Student: A phenylalanine sits beside a leucine in a loop of our target, a DUF538 domain-containing protein from rosids, and an antibody Fv is modelled against it.

The target is: MQKAAAAKRLLTKELKSKAEVYHGDKVCREKFCLLLAEKGLPEGLLRIENIEEYGYVKEIGFVWLKLEKKKEHRFDNIVVCYDSIVTAYVEPNKIKNLTGVKAKEFLVWFTLNEICVRSPPEGSIITFKSFVGLSMSFPFSFFKPT

The starting Fv is: VH: QVQLQESGAEVMKPGASVKISCKATGYSIGLLALEWMKQRPGGGLEYIGEIAPLEGETYYNEKFKGKATFTADTSSNTAYMQLSSLTSEDSAVYYCARLTSGYGYWGQGTTLTVSS VL: DIELTQSPATLSVTPGDSVSLSCRASQSVRHSLHWYQQKSHEPPRLLIKYISYRESGIPSRFSGSGSGTDFTLSINSVETEDFGMYFCGQGRQLPRTFGGGTKLEIK

Modelled complex:
Amino acid sequence: MQKAAAAKRLLTKELKSKAEVYHGDKVCREKFCLLLAEKGLPEGLLRIENIEEYGYVKEIGFVWLKLEKKKEHRFDNIVVCYDSIVTAYVEPNKIKNLTGVKAKEFLVWFTLNEICVRSPPEGSIITFKSFVGLSMSFPFSFFKPT
Amino acid sequence: QVQLQESGAEVMKPGASVKISCKATGYSIGLLALEWMKQRPGGGLEYIGEIAPLEGETYYNEKFKGKATFTADTSSNTAYMQLSSLTSEDSAVYYCARLTSGYGYWGQGTTLTVSS
Amino acid sequence: DIELTQSPATLSVTPGDSVSLSCRASQSVRHSLHWYQQKSHEPPRLLIKYISYRESGIPSRFSGSGSGTDFTLSINSVETEDFGMYFCGQGRQLPRTFGGGTKLEIK
Repeated sequence: MQKAAAAKRLLTKELKSKAEVYHGDKVCREKFCLLLAEKGLPEGLLRIENIEEYGYVKEIGFVWLKLEKKKEHRFDNIVVCYDSIVTAYVEPNKIKNLTGVKAKEFLVWFTLNEICVRSPPEGSIITFKSFVGLSMSFPFSFFKPT
Repeated sequence: QVQLQESGAEVMKPGASVKISCKATGYSIGLLALEWMKQRPGGGLEYIGEIAPLEGETYYNEKFKGKATFTADTSSNTAYMQLSSLTSEDSAVYYCARLTSGYGYWGQGTTLTVSS
Repeated sequence: DIELTQSPATLSVTPGDSVSLSCRASQSVRHSLHWYQQKSHEPPRLLIKYISYRESGIPSRFSGSGSGTDFTLSINSVETEDFGMYFCGQGRQLPRTFGGGTKLEIK
């Protein structure tokens, strides 16, 4: 934990100098949703208001979102909570090293570390994974834009 | 691989209490809500409720409030269900399971027989 | 509570036949309808989750369909190991509920 946080800070300084940075809810939402679509991820993952800042370092796929305050949104049976600062690395069909997001179904909270999409013959599945190997899997359609 | 191992069959007299255990292997129960089900002979499945062991939160189906009590011991990776004031209506197979969030893990079942 | 009604109660078939089992919900369960198989003296086994997604290791002859309140489990070319009980179950809301089951038996 301490070692990873220190490495993240050092990488963030260097990577922020190379980042595309956007401000304002409309632009941030538009640009982040375009990135998700480009990477095969559901655009509906970001259903929150008042995004203050979005940063993207294309070379390595690093992203951050700064929100006005903590937010939450219900996707069917699942409540997803976003901290005021969310960071991750985005690659095709996958979000890795996710920070600042947790989800709840019924009694159980999951702190998300990874989100991935798989496409078995029955249809696409999105999986939320925690640091400790716990995962949640749902039809991709849960998160399609409406 | 995840497995749920329940305690063995029980034969009890009316009015007694029984405690059924469910030990998880291959995974920490602090990370799962463990669910409990009842199945009478020839009958369908009834959901009793669930426990989130780390948070200590429980949910009980209204039909089983006062009948079932859930506890857990994360250090032994074991969940427990106590059934109190037993009657012949409590004779059934009891399962622990994890079904929420796309899972399909079931214990092998614990047969409870309550006879006078 | 969401009530699940399964029909028929019993299906008598010969191996090689194709069958459909019905599950109807008293109110919408959205995507959260799952199918389980239970053989004598065994716990239930998850077959199909979220209406149509086969669990790992389940043969492709099993398929699920439906939406909202009306759901179907289909078995193409029934095999001898398929005989047993089939339950639908909903995870839309607590308390979780199950259908009364359909018994698939040899004719």

How should I read the answers?

Tutor: Every structure and outcome is a computer prediction, not a laboratory measurement. Numbering runs sequentially along each chain. Binder residues carry VH or VL; the others, like that loop's Phe106 and Leu107, are the target's. Each mutant is built on the running best and compared with it.

Student: VH Leu31 rests against Leu134. Is VH L31I worth making?

Tutor: Not for binding; no change is expected. Isoleucine keeps Leu134 and also reaches Val132, so either hydrophobic shape seems to fit. The starting design stays.

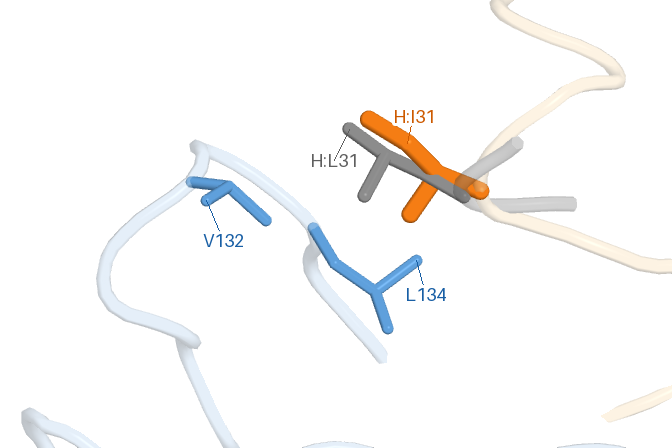
VH L31I near Val132 and Leu134, with the old side chain gray, the new one orange and target residues blue. Dashes in these pictures mark polar contacts in a single prediction; some don't hold up in repeat predictions, and the text doesn't count them.

Student: VH Glu57 only grazes Leu107. What would you anticipate from VH E57A?

Tutor: A predicted improvement, making this the running best. Alanine settles against Leu107, while VH Glu55 and VH Ser101 gain hydrogen bonds to the backbones of Trp109 and Ser137. A methyl group probably suits the leucine better than a charge does.

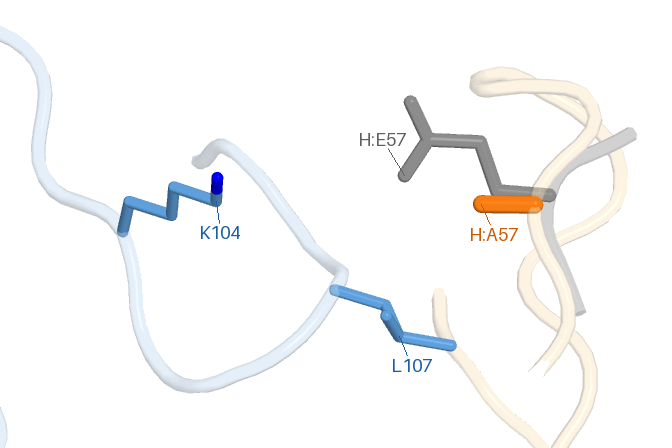
VH E57A with Lys104 and Leu107.

Student: VL Leu94 lies against Phe106. Does VL L94A reduce binding?

Tutor: Yes, in the prediction. Alanine still touches Phe106 but presumably covers less of the ring. The Ser137 hydrogen bond also disappears, as does VL Arg30's salt bridge with Asp76.

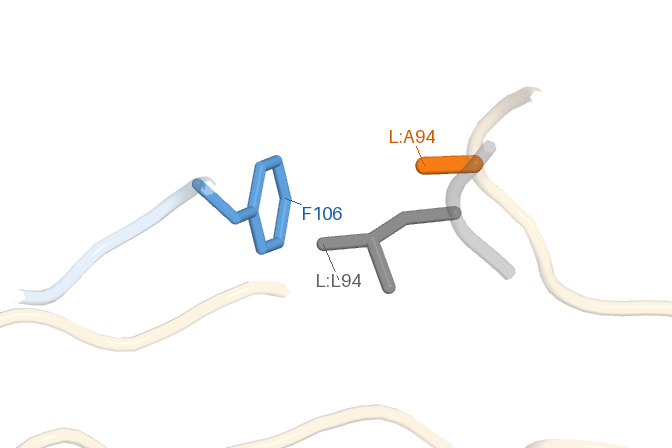
VL L94A with Phe106.

Student: VL Tyr53 contacts Glu122, Gly123, Ile125 and Pro139, and hydrogen-bonds to Ser124's backbone. Does VL Y53L compromise recognition?

Tutor: No, predicted recognition is unaffected. Leucine lies against Ile125, Ser137, Phe138 and Pro139, perhaps replacing the hydrogen bond with nonpolar packing. Tyrosine stays in the running best.

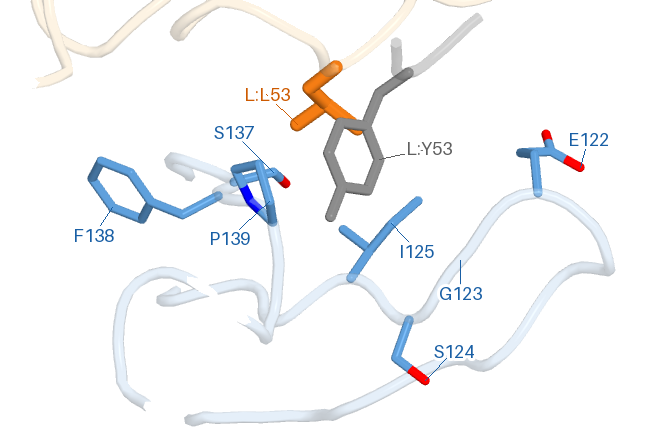
VL Y53L among Glu122, Ser124, Ile125, Phe138 and Pro139.

Student: VH Ala57 touches Leu107, VH Thr100 touches Glu105 and Phe106, and VL His31 meets Ser141 and Phe142. Is VH A57E/T100S with VL H31R worthwhile?

Tutor: Probably not; binding is predicted to fall. Glutamate and arginine keep those partners, but serine loses Phe106, and the Trp109 hydrogen bond goes. Undoing the helpful alanine may contribute, though no mutation is isolated here.

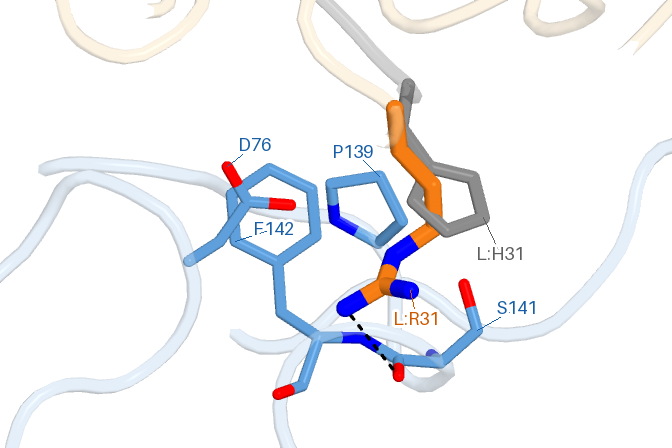
VL H31R with Asp76, Pro139, Ser141 and Phe142.

Student: VL Ser32 skims Asn77 and Phe142, while VH Thr100 and VL Tyr53 sit as before. What would VH T100H with VL S32V/Y53L do?

Tutor: Improve predicted binding, so all three enter the running best. Histidine keeps Glu105 and Phe106, valine meets Asp76, and leucine covers Ile125, Ser137 and Phe138. VL Y53L alone is neutral, suggesting the gain comes from the other mutations or the combination.

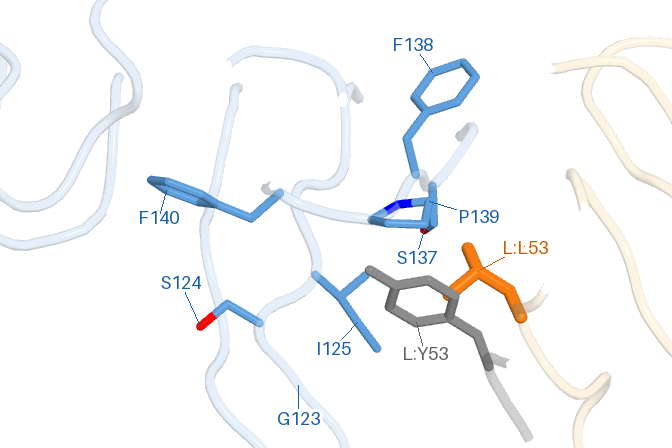
VL Y53L among Ser124, Ile125, Ser137, Phe138 and Pro139.

Student: With VL Leu53 now on Ile125, Ser137 and Phe138, does VL L53R weaken binding?

Tutor: Yes, it is predicted to. Arginine forms a salt bridge with Glu122 and touches Ile125 and Pro139, but leaves Ser137 and Phe138. An exposed charge pair apparently cannot replace that packing.

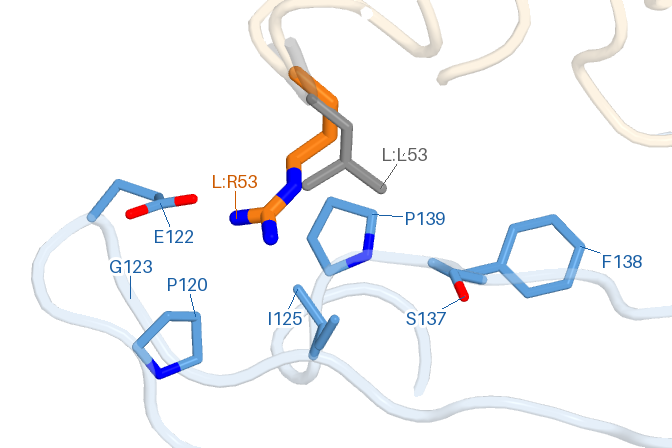
VL L53R near Glu122, Ile125, Ser137, Phe138 and Pro139.

Student: VH Leu32 contacts Leu134, VH Ala57 contacts Leu107, and VL Leu53 holds its patch. Does recognition suffer with VH L32M/A57S plus VL L53K?

Tutor: Yes, severely, in the prediction. Methionine keeps Leu134, but serine hardly reaches Leu107 and lysine retains only Ile125. Putting polar groups on two hydrophobic patches is a plausible cause, though the blame cannot be divided.

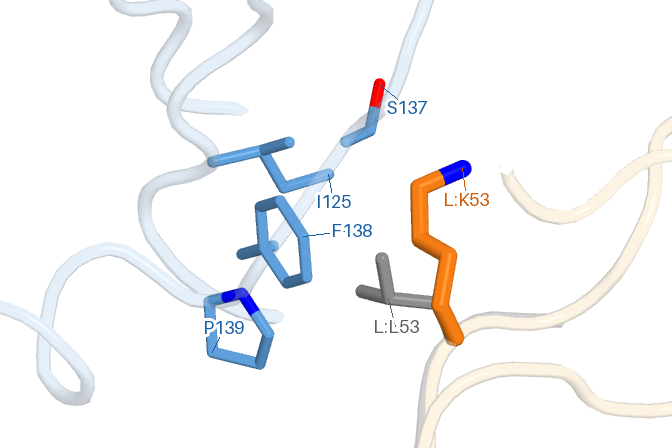
VL L53K with Ile125, Ser137, Phe138 and Pro139.

Student: Against that same patch around Ile125, is VL L53N worth trying?

Tutor: Probably not; weaker binding is expected. Asparagine touches only Pro139. It is close to leucine in size, but its polar amide likely suits this surface poorly.

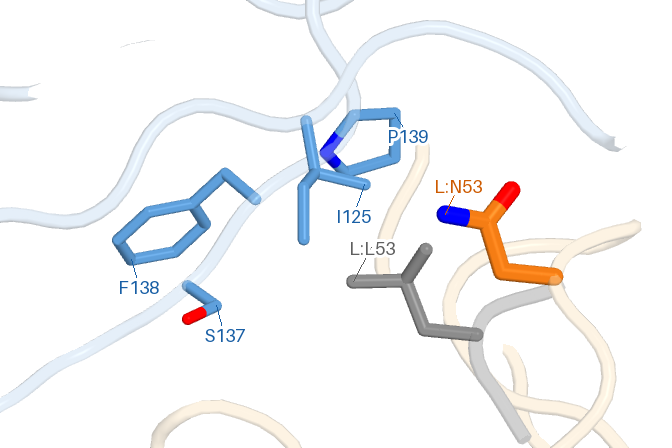
VL L53N with Ile125, Ser137, Phe138 and Pro139.

Student: VL Ile51 just brushes Phe142. What do you expect from VL I51R?

Tutor: A predicted decline. Arginine makes fuller contact with Phe142, so the contacts don't explain the loss.

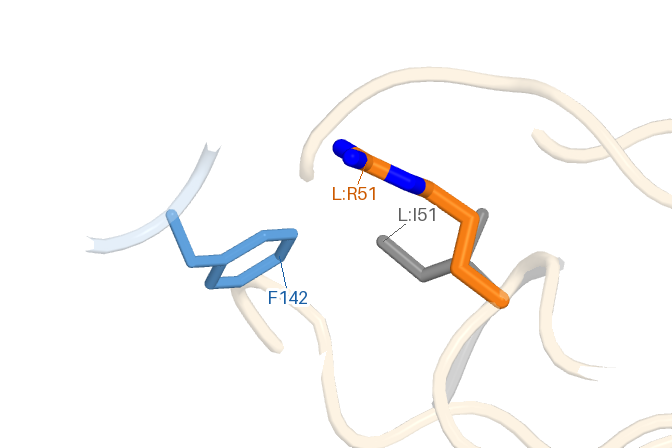
VL I51R with Phe142.

Student: VL Arg92 starts out salt-bridged to Asp76, but in the running best simply leans on it. Does VL R92L reduce binding?

Tutor: No, predicted binding increases, and this becomes the running best. Leucine lies against Asp76 and Asn77, and VH Tyr103 gains contact with Leu134, although VL Gly91 loses its hydrogen bond to Asn77. With the salt bridge already gone, a compact side chain may fit this loop better.

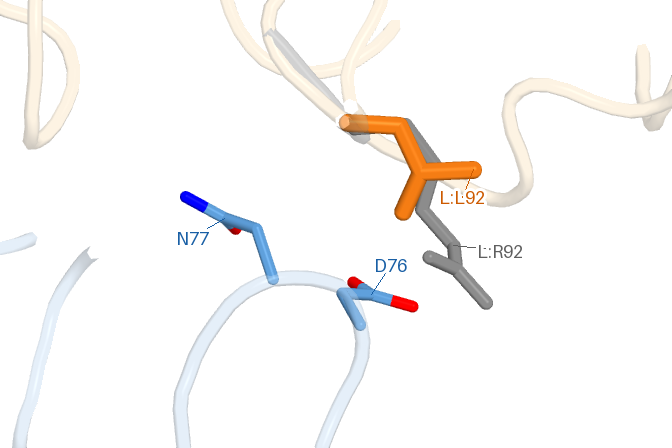
VL R92L with Asp76 and Asn77.

Student: Besides touching Leu134, VH Tyr103 hydrogen-bonds to Ser135's backbone. Does VH Y103E compromise recognition?

Tutor: Yes, modelled recognition suffers. Glutamate loses that bond and scarcely reaches Leu134, and VH Arg98's salt bridge with Glu105 goes. The ring probably supplies reach and nonpolar surface that glutamate lacks.

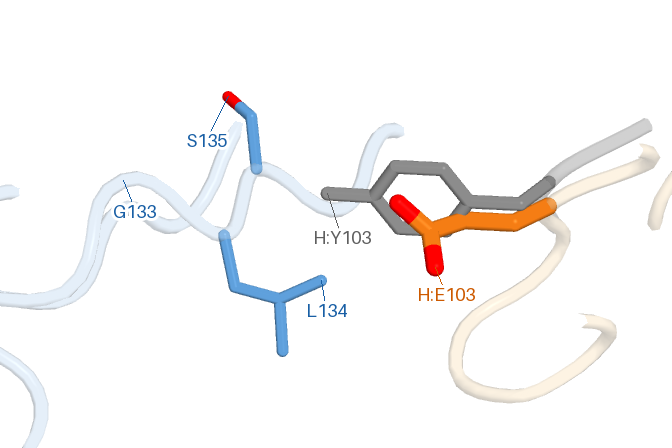
VH Y103E with Gly133, Leu134 and Ser135.

Student: VH Leu54 has no steady partner, VL Val32 touches Asp76, and VL Leu94 touches Phe106. Is VH L54R with VL V32S/L94A worth it?

Tutor: Not for binding; the prediction is about level, so none is kept. Arginine hydrogen-bonds to Trp109's backbone, serine loosens from Asp76, and alanine stays on Phe106. Since VL L94A alone is unfavorable, something here may compensate.

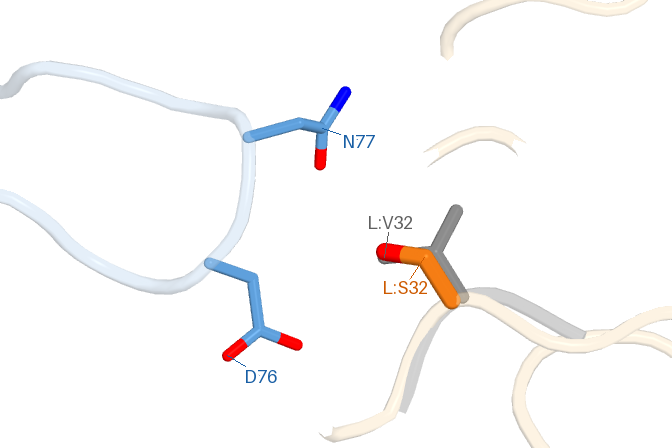
VL V32S with Asp76 and Asn77.

Student: VL Leu53 currently spans Ile125, Ser137, Phe138 and Pro139. What would you anticipate from VL L53F?

Tutor: A decline in predicted binding. Phenylalanine retains only Pro139. Its rigid ring may fit poorly, without the hydroxyl that lets tyrosine bond to Ser124.

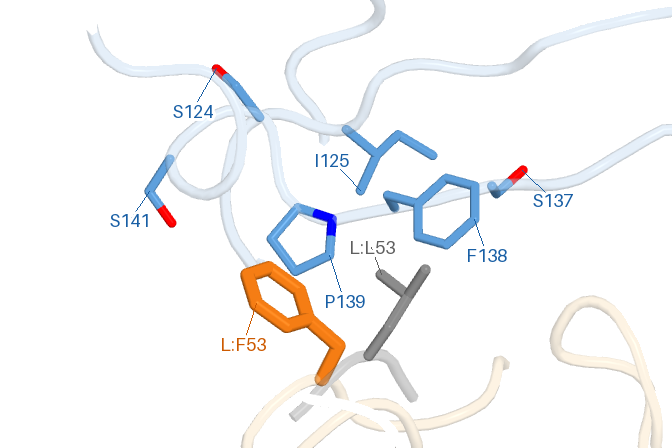
VL L53F among Ser124, Ile125, Ser137, Phe138 and Pro139.

Student: VH Ala52 and VH Ala57 both meet Leu107, while VL Gln93 grazes Phe106. Does VH A52Y/A57M with VL Q93Y reduce binding?

Tutor: Yes, a large drop is predicted. Both new VH side chains touch Leu107, the tyrosine also reaching Val108, while VL Tyr93 finds no steady partner. VH Glu50 loses Leu107 and the Trp109 hydrogen bond breaks. That suggests crowding, without singling out one mutation.

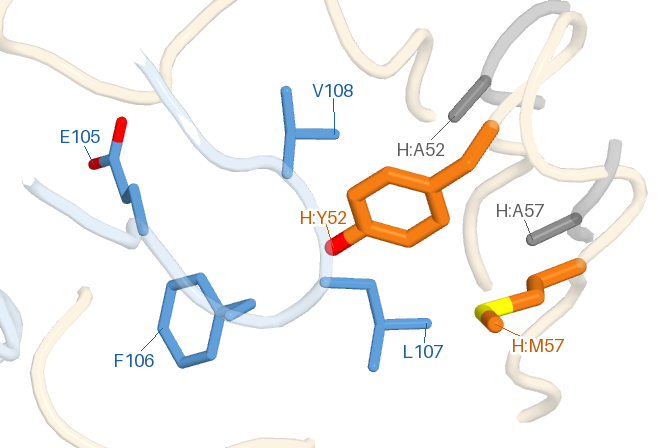
VH A52Y/A57M with Glu105, Phe106, Leu107 and Val108.

Student: VL Arg54 forms a salt bridge with Glu122. Does VL R54S compromise recognition?

Tutor: No, recognition is expected to hold. Serine makes no lasting contact, so the bridge seems to contribute little. The running best keeps arginine.

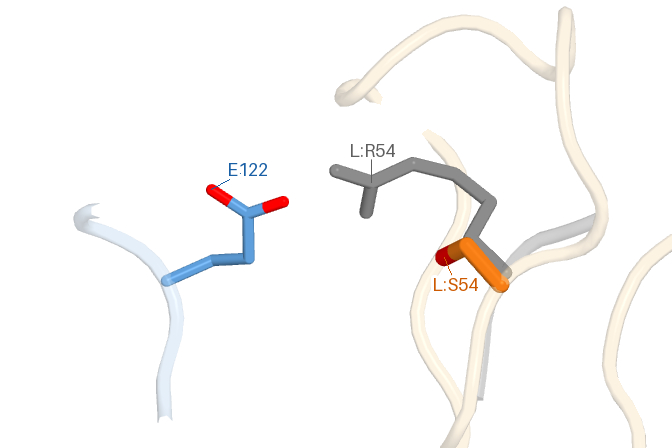
VL R54S with Glu122.

Student: VH Glu50 touches Leu107, VL Gly91 skims Asn77 and Phe106, and VL Leu92 rests on Asp76 and Asn77. Is VH E50F with VL G91A/L92N worthwhile?

Tutor: Not for binding; essentially no change is predicted. Phenylalanine covers Leu107 and Val108, and alanine's backbone hydrogen-bonds to Asn77. However, asparagine makes only glancing contacts and the Glu105 salt bridge goes, so gains and losses may cancel.

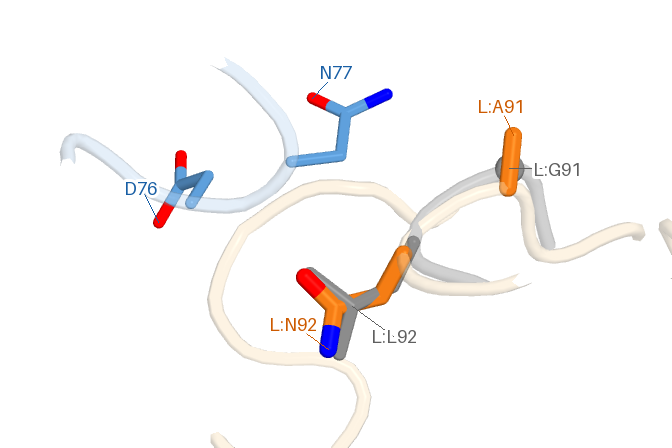
VL G91A/L92N with Asp76 and Asn77.

Student: Which design is best overall?

Tutor: The one carrying VH E57A/T100H and VL S32V/Y53L/R92L. It is predicted to bind far better than the start, with a confidently modelled interface.

Its sequence is: VH: QVQLQESGAEVMKPGASVKISCKATGYSIGLLALEWMKQRPGGGLEYIGEIAPLEGATYYNEKFKGKATFTADTSSNTAYMQLSSLTSEDSAVYYCARLHSGYGYWGQGTTLTVSS VL: DIELTQSPATLSVTPGDSVSLSCRASQSVRHVLHWYQQKSHEPPRLLIKYISLRESGIPSRFSGSGSGTDFTLSINSVETEDFGMYFCGQGLQLPRTFGGGTKLEIK

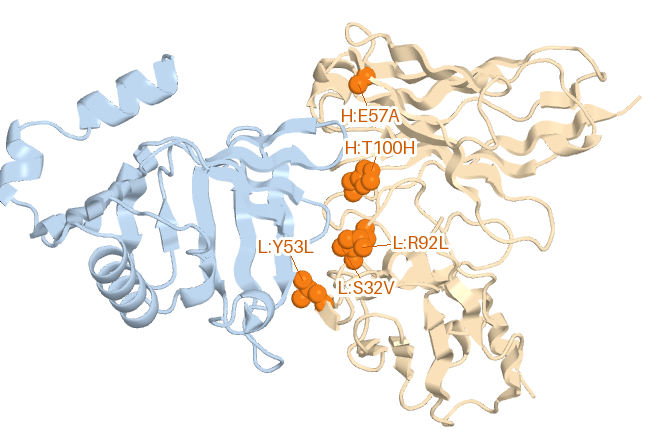
The final complex, with the target pale blue, the binder pale orange and side chains that differ from the start as orange spheres.

Student: So what does this target want from a binder?

Tutor: The predictions favor well-fitted nonpolar contact. Around Leu107, that means small side chains, alanine at VH 52 and VH 57, with VL Leu94 covering Phe106. Glu105 is held by VH Arg98, VH His100 and VH Ser101. The Val132 to Ser135 stretch takes leucine or isoleucine at VH 31, plus VH Leu32 and VH Tyr103. The patch of Ile125, Phe138 and Pro139 suits leucine at VL 53, with tyrosine comparable where tested. Beside Asp76 and Asn77, leucine beats arginine at VL 92; VL Val32, like VH His100, is supported only in combination.

The predictions argue against arginine, asparagine or phenylalanine at VL 53, arginine at VL 51, glutamate at VH 57 or VH 103, and probably added bulk at VH 52 and VH 57 together. A salt bridge to Glu122 appears dispensable and not worth sacrificing packing for.